The binder covers a mostly helical face of AtuR, a MerR family regulator of citronellol degradation from Maricaulaceae. The surface runs from a loop and short helix near the N-terminus, rich in aromatic residues, across a polar stretch to a patch of hydrophobic side chains and arginines. Every structure and outcome here, and so every statement about binding, is computed rather than measured.

Target: MAQTSARTKAGEASETLYGIADLAAHFDISQRTIRFYEDKGLISPKRVGTQRIYTETDRQRLSLILRAKAIGSKLSEIRTFLELFGREGEGRERQLRYVIERTGEKIAELEDKRRQIDETLDELRIIHEGSKERLRKLKG

Starting nanobody: QVQLQESGGGLVQAGGSLRLSCAASGSISRFSDMGWYRQAPGKQREFVAISRIRGTGYAGSVKGRFTISRDNAKNTVYLQMNSLEPEDTAVYYCNVLEGMDDYWGQGTQVTVSA

The predicted pose of the binder on its target:
């Protein structure tokens, strides 16, 4: 089997570095959002002069933060999850059990909210059509 | 587990075009993020483009020249590279983020001659 001549040796593959603008574009978020998570201690860029330099680790942590946020995790929960990230064996099992529990709780919450939204929409449709009829009669 | 297969690299003259493909197989969902990075000789790997369920993102150096697109039925992401310049010469890597897991391809060489 021919080794691909394009295979980059591990020692030659530099860690990806990001300025804040490229990291923001990567995730389609604002630079302010990135600084918010930095201020909360969830990501820790290096300072080189006046520039913040983010690493592959920062990108990985940010992707986890955003995924956890999307399932409704609080910052304290996100911090706990990040402490488990990258572990194997027992640590990975704890990470997976945590995710199963949190996503199960979020699914139930969202299902209840969907029911409430449907009820609200039903009411709004009645009000909307009723108001259109009243306006028609008033202008009539 | 996700396996990635890049293709479409090669040699092209400046001003030309290439289209890269990355087919993902295994346990992958439509919610995955799929994207491209590149590494030129002696340089750090840099972000190129990403396709997410809610949109796309591009590095400033390629915006307007490169277009990422995705075929969810085939779990394949494409990078259309137009107006290629010698500075685009690099190994291009496919990346997939599925759930909490990152996967990387082995890369495909793109060489742009003057």
């Amino acid at each position: 089997m021919a080794q691909t001549s394009a295979r980059t040796k591990a020692g030659e593959a530099s860690e990806t570095l990001y300025g804040i603008a490229d990291l923001a574009a990567h995730f389609d978020i604002s630079q302010r959002t990135i600084r918010f998570y930095e201020d909360k201690g969830l990501i820790s860029p290096k300072r080189v002069g006046t520039q913040r330099i983010y690493t592959e680790t920062d990108r990985q942590r940010l992707s986890l933060i955003l995924r956890a946020k999307a399932i409704g995790s609080k910052l304290s929960e996100i911090r706990t999850f990040l402490e488990l990230f990258g572990r194997e064996g027992e640590g990975r099992e704890r990470q997976l059990r945590y995710v199963i529990e949190r996503t199960g709780e979020k699914i139930a919450e969202l299902e209840d909210k969907r029911r409430q939204i449907d009820e609200t929409l039903d009411e709004l449709r009645i009000i909307h059509e009723g108001s259109k009829e009243r306006l028609r009669k008033l202008k009539g | 587990q996700v396996q990635l297969q890049e293709s479409g690299g090669g040699l092209v003259q400046a001003g030309g075009s290439l289209r890269l493909s990355c087919a993902a197989s295994g346990s992958i969902s439509r919610f995955s993020d799929m994207g491209w990075y590149r590494q030129a000789p002696g340089k750090q790997r840099e972000f190129v483009a990403i396709s997410r369920i809610r949109g796309t993102g591009y590095a400033g150096s390629v915006k307007g020249r490169f277009t990422i697109s995705r075929d969810n039925a085939k779990n394949t992401v494409y990078l259309q590279m137009n107006s290629l310049e010698p500075e685009d010469t690099a190994v291009y890597y496919c990346n997939v983020l599925e759930g909490m897991d990152d996967y990387w391809g082995q890369g495909t060489q793109v060489t742009v001659s003057a």

Numbering is sequential along each chain, not an antibody scheme. At the start, nanobody framework residues Y37, Q44, R45 and F47 cover target T16, L17, Y18 and H26, while CDR2 meets target H26 to D28. In CDR3, M100 lies against target L64, F81 and V99, and D101 and D102 form salt bridges with target R92 and R59, respectively. Each step changes the nanobody and is compared with the reference, the best design up to that point.

## Step 1: Position 52

With R52->V in CDR2, the design is expected to bind about as well as the starting reference. The arginine hydrogen-bonds to the backbone of target H26, lies against F27 and forms a salt bridge with D28. Valine keeps only F27. The pose shifts, loosening the framework's hold on target T16 while binder I53 reaches target R67 and A70, which may offset the losses. The reference stays.

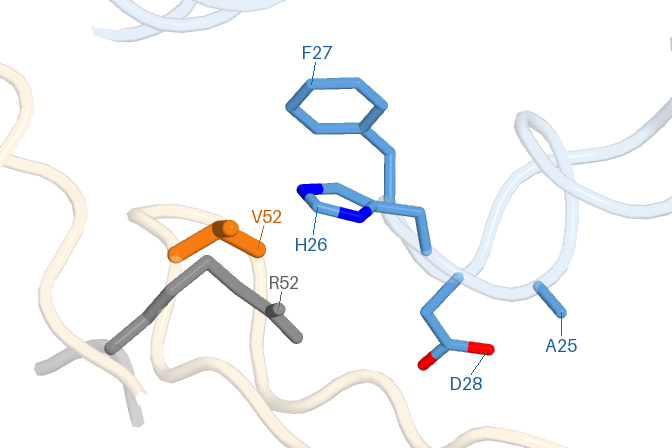
R52->V beside target A25 to D28, with the old side chain gray, the new one orange and the target's residues blue. In every panel, a dashed line is a polar contact in that particular model; the description keeps to bonds found in a majority of the models.

## Step 2: Position 102

D102->E in CDR3 is expected to make a weaker binder. Aspartate pairs with target R59, whereas the glutamate variant cannot be placed reliably. The charge is the same, so the extra length may be the difficulty. The change is dropped.

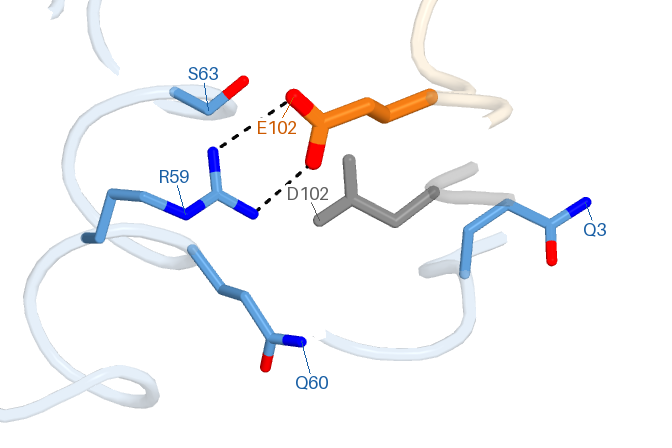
D102->E with target Q3, R59, Q60 and S63.

## Step 3: Positions 52 and 101

R52->A/D101->R leaves predicted binding about level. The salt bridges to target D28 and R92 both go, and neither new side chain finds a steady partner. The nanobody shifts again, with Y37 leaving target T16 and Y18 and CDR2 reaching target L66 and A70. The new pose may compensate, but neither change is kept.

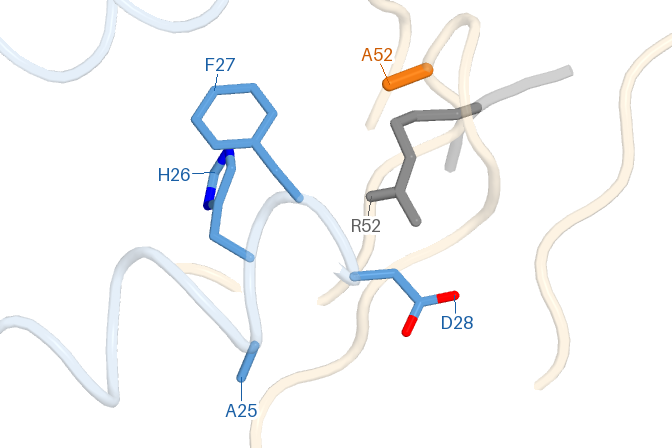
R52->A with target A25 to D28.

## Step 4: Position 102

A weaker binder is expected from D102->R. It replaces the partner of target R59 with another positive charge, and no dependable pose emerges. Repulsion is plausible, but since glutamate also does poorly, length may be the shared problem. The starting design remains the reference.

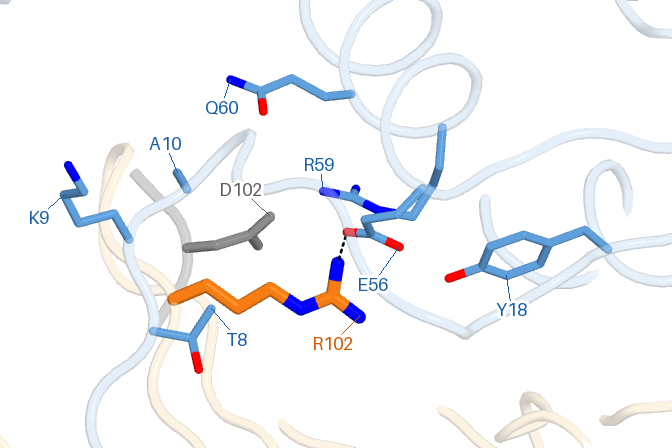
D102->R with nearby target residues, including E56, R59 and Q60.

## Step 5: Position 33

D33->Y in CDR1 is expected to give a stronger binder. The aspartate has no steady contact, while tyrosine settles against target H26 and F27, probably because a broad ring suits this aromatic surface. Binder R52 gains a hydrogen bond to the backbone of target A25, and binder N95 and L97 engage target R59, although M100 leaves target F81 and V99. This design becomes the reference.

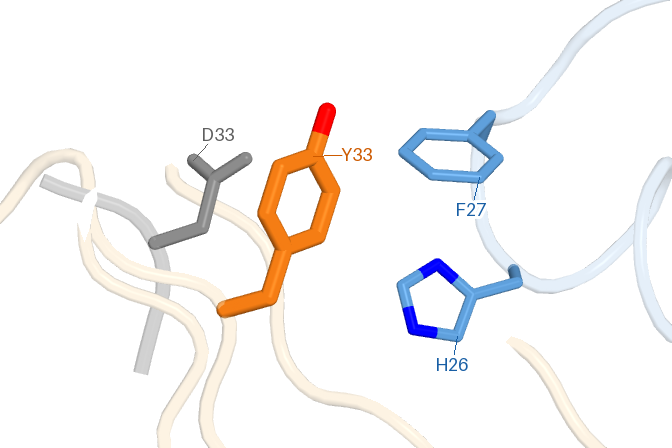
D33->Y with target H26 and F27.

## Step 6: Position 99

Expected binding is essentially unchanged by G99->S in CDR3. Glycine only grazes target S63 and R67, and serine merely adds a brush with L64. It seems too small to gain much here, and glycine stays.

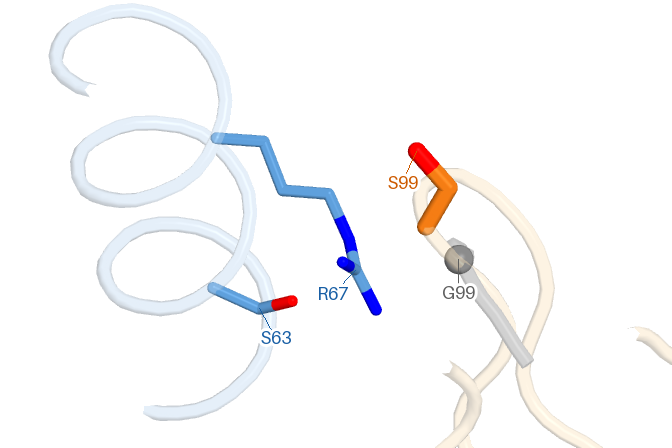
G99->S with target S63 and R67.

## Step 7: Positions 99 and 100

The pair G99->W/M100->I is expected to be neither stronger nor weaker than the reference. Tryptophan reaches target R67 and F81, while isoleucine keeps methionine's contacts with target L64 and F85 and trades Q60 for R92. However, binder R52 loses its salt bridge to target D28, and binder N95 and L97 release target R59. Gains and losses may cancel, and the pair is set aside.

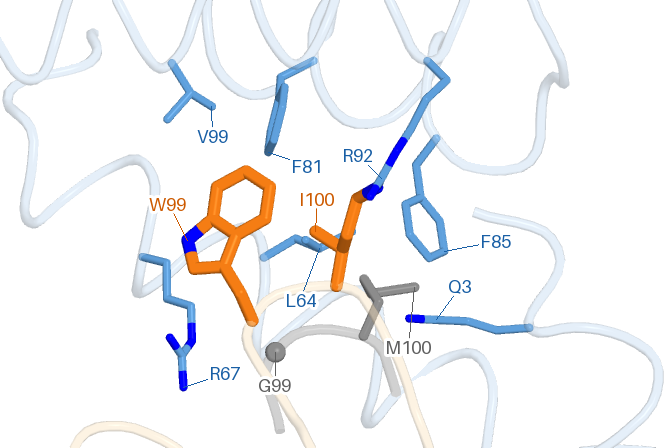
G99->W/M100->I among target residues including L64, R67, F81, F85 and R92.

## Step 8: Positions 57 and 99

G57->I/G99->E is expected to produce a much weaker binder. In the reference, G57 of CDR2 just skims target A25, and G99 skims target S63 and R67. The variant has no reliable pose, so contacts cannot show whether the added bulk, the added charge or both are responsible. Both glycines remain.

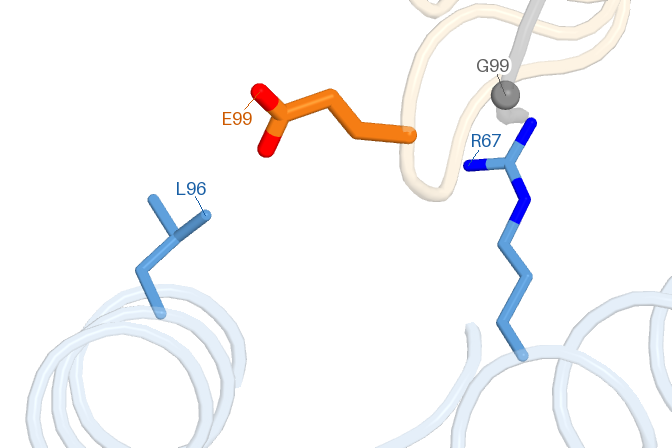
G99->E with target R67 and L96.

## Step 9: Position 97

For L97->T in CDR3, the prediction is a binder of similar strength. Leucine rests against target R59, which the shorter threonine hardly reaches, and binder N95 loses its hydrogen bond to that arginine. A new hydrogen bond from the backbone of binder G60 to target D22 may make up the difference. Leucine is retained.

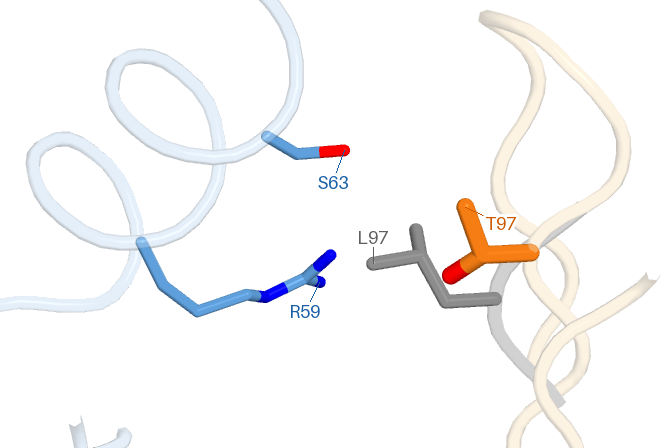
L97->T with target R59 and S63.

## Step 10: Positions 52 and 57

With R52->K/G57->D, a much weaker binder is expected, and no pose can be trusted. Lysine keeps the charge but lacks the forked tip with which arginine can bond to the backbone of target A25 and H26 while pairing with D28. Aspartate adds bulk and charge beside target A25. Either could be at fault, and neither is kept.

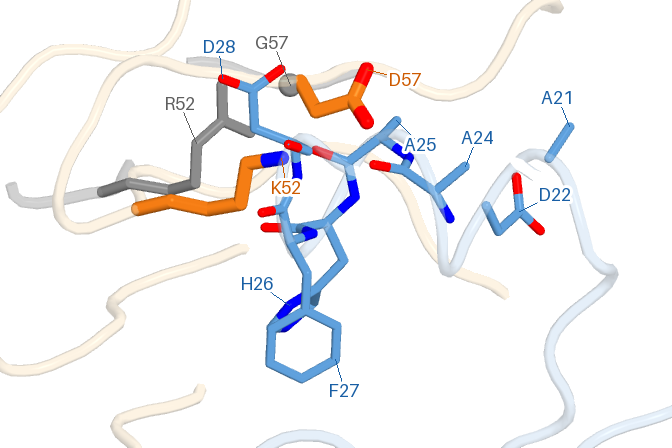
R52->K/G57->D, laid onto the reference pose, with target residues including D22, A25, H26 and D28.

## Step 11: Position 52

R52->T alone is expected to be a far weaker binder. Threonine is too short to reproduce arginine's contacts along target A25 to D28, and the model finds no settled pose. Valine and alanine were tolerated earlier, but with D33 and a shifted pose, so the arginine may matter more once Y33 is present. R52 stays.

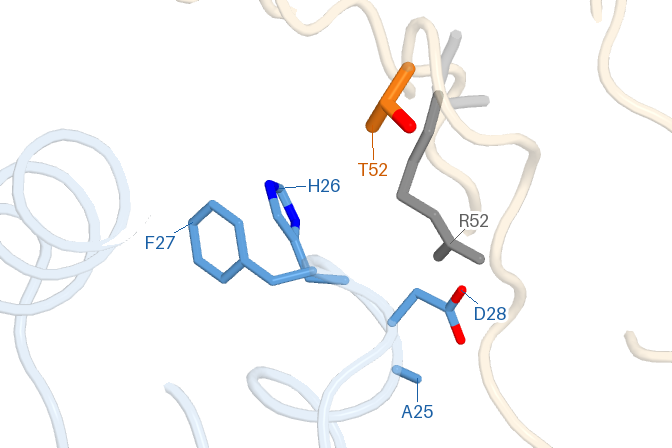
R52->T with target A25 to D28.

## Step 12: Position 50

The expectation for I50->F in CDR2 is a much weaker binder. Isoleucine sits against target H26, which binder Y33 also contacts. The variant has no convincing pose to inspect, but a further ring may overcrowd the histidine. The reference is unchanged.

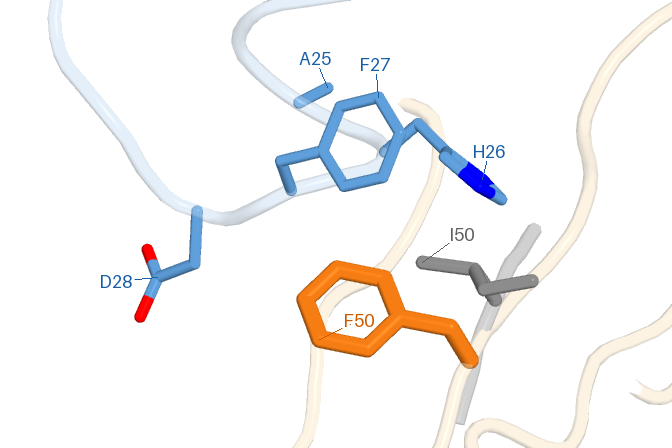
I50->F with target A25 to D28.

## Step 13: Positions 50 and 99

I50->V/G99->L is expected to be a stronger binder. Valine preserves the contact with target H26 using a smaller side chain. Leucine lies against target L64 and R67, a region glycine hardly reached, and its hydrocarbon should suit both a leucine and an arginine's stem. Neither change is tried alone, so they share the credit and enter the reference together.

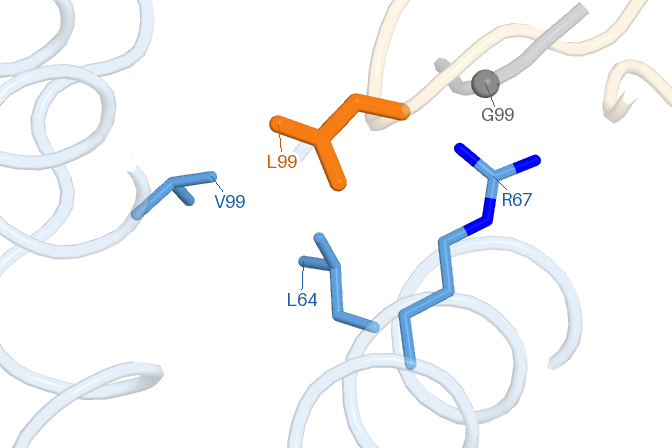
G99->L with target L64, R67 and V99.

## Step 14: Position 57

G57->F is expected to leave a far weaker binder, and the variant cannot be positioned with confidence. All three replacements of this glycine now accompany large predicted losses, though only this one is tested alone. There may be no room beside target A25, or the backbone may need glycine's flexibility. G57 is kept.

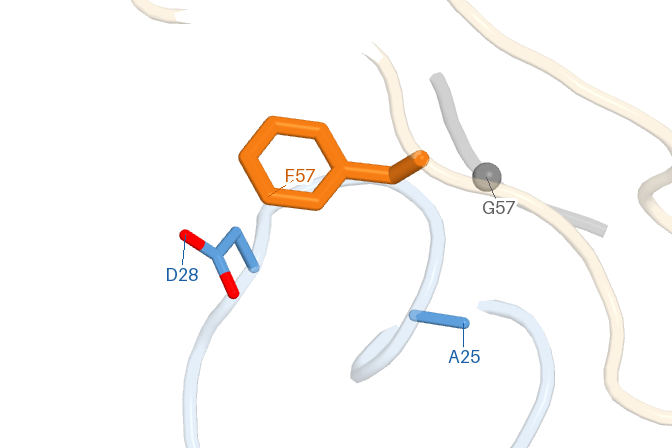
G57->F with target A25 and D28.

## Step 15: Position 33

A much weaker binder is expected with Y33->H. Histidine hydrogen-bonds to target H26 but gives up tyrosine's packing against H26 and F27. The pose shifts, and although binder L97 picks up target F27, the framework loses contacts with target T16 and Y18. As with aspartate, a smaller polar side chain seems a poor substitute for the broad ring. Y33 remains.

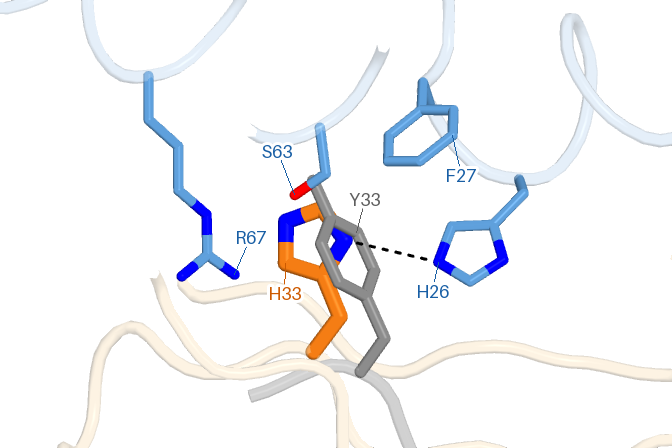
Y33->H with target H26, F27, S63 and R67.

## Step 16: Positions 31 and 102

F31->I/D102->N is expected to yield a stronger binder. In CDR1, isoleucine keeps the backbone hydrogen bond to target R67 and adds packing against it. D102 pairs with target R59 and hydrogen-bonds to Q60, but also sits near the like charge of E56. Asparagine, neutral and of similar size, hydrogen-bonds to both E56 and R59 and rests against Q60. Relief of repulsion may help, though the two changes cannot be separated. Both are kept.

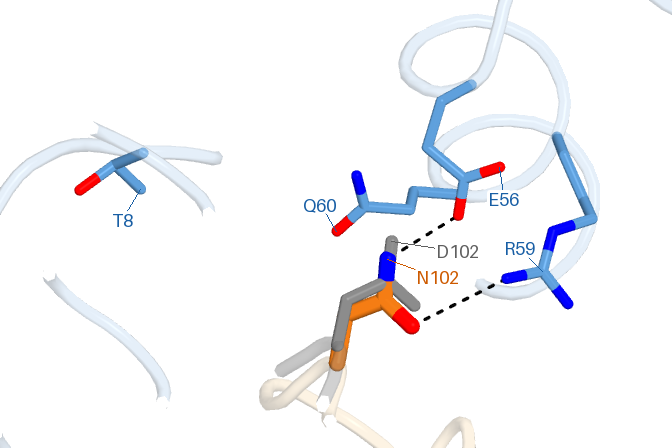
D102->N with target T8, E56, R59 and Q60.

## The resulting design

The best design carries F31->I/D33->Y/I50->V/G99->L/D102->N. It is expected to be a far stronger binder than the start, and its interface is predicted with confidence.

Final nanobody: QVQLQESGGGLVQAGGSLRLSCAASGSISRISYMGWYRQAPGKQREFVAVSRIRGTGYAGSVKGRFTISRDNAKNTVYLQMNSLEPEDTAVYYCNVLELMDNYWGQGTQVTVSA

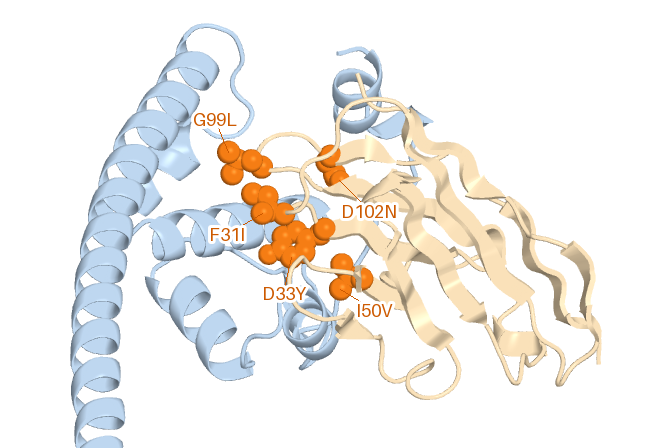
The final complex, with the target pale blue, the binder pale orange and the side chains that differ from the start as orange spheres.

## What this target wants

The predictions favor a binder built around target H26 and F27, with tyrosine at binder position 33, a compact aliphatic residue at 50, and R52 bonding to the neighboring target backbone. Framework Y37, Q44, R45 and F47, never varied here, extend that hold over target S14 to Y18.

On the other side, the models favor aliphatic residues at binder 31 and 99 against target R67, with M100 among target F81, R92, Q95 and L96, and D101 paired with target R92. Binder N95 and L97 meet target R59, though 97 tolerates threonine. At binder 102, which faces both target E56 and R59, a short polar side chain is preferred, with asparagine in the best combination.

The predictions argue against replacing binder G57, putting a large ring at 50, a smaller polar residue at 33 or a long charged one at 102, and shortening R52 once Y33 is in place.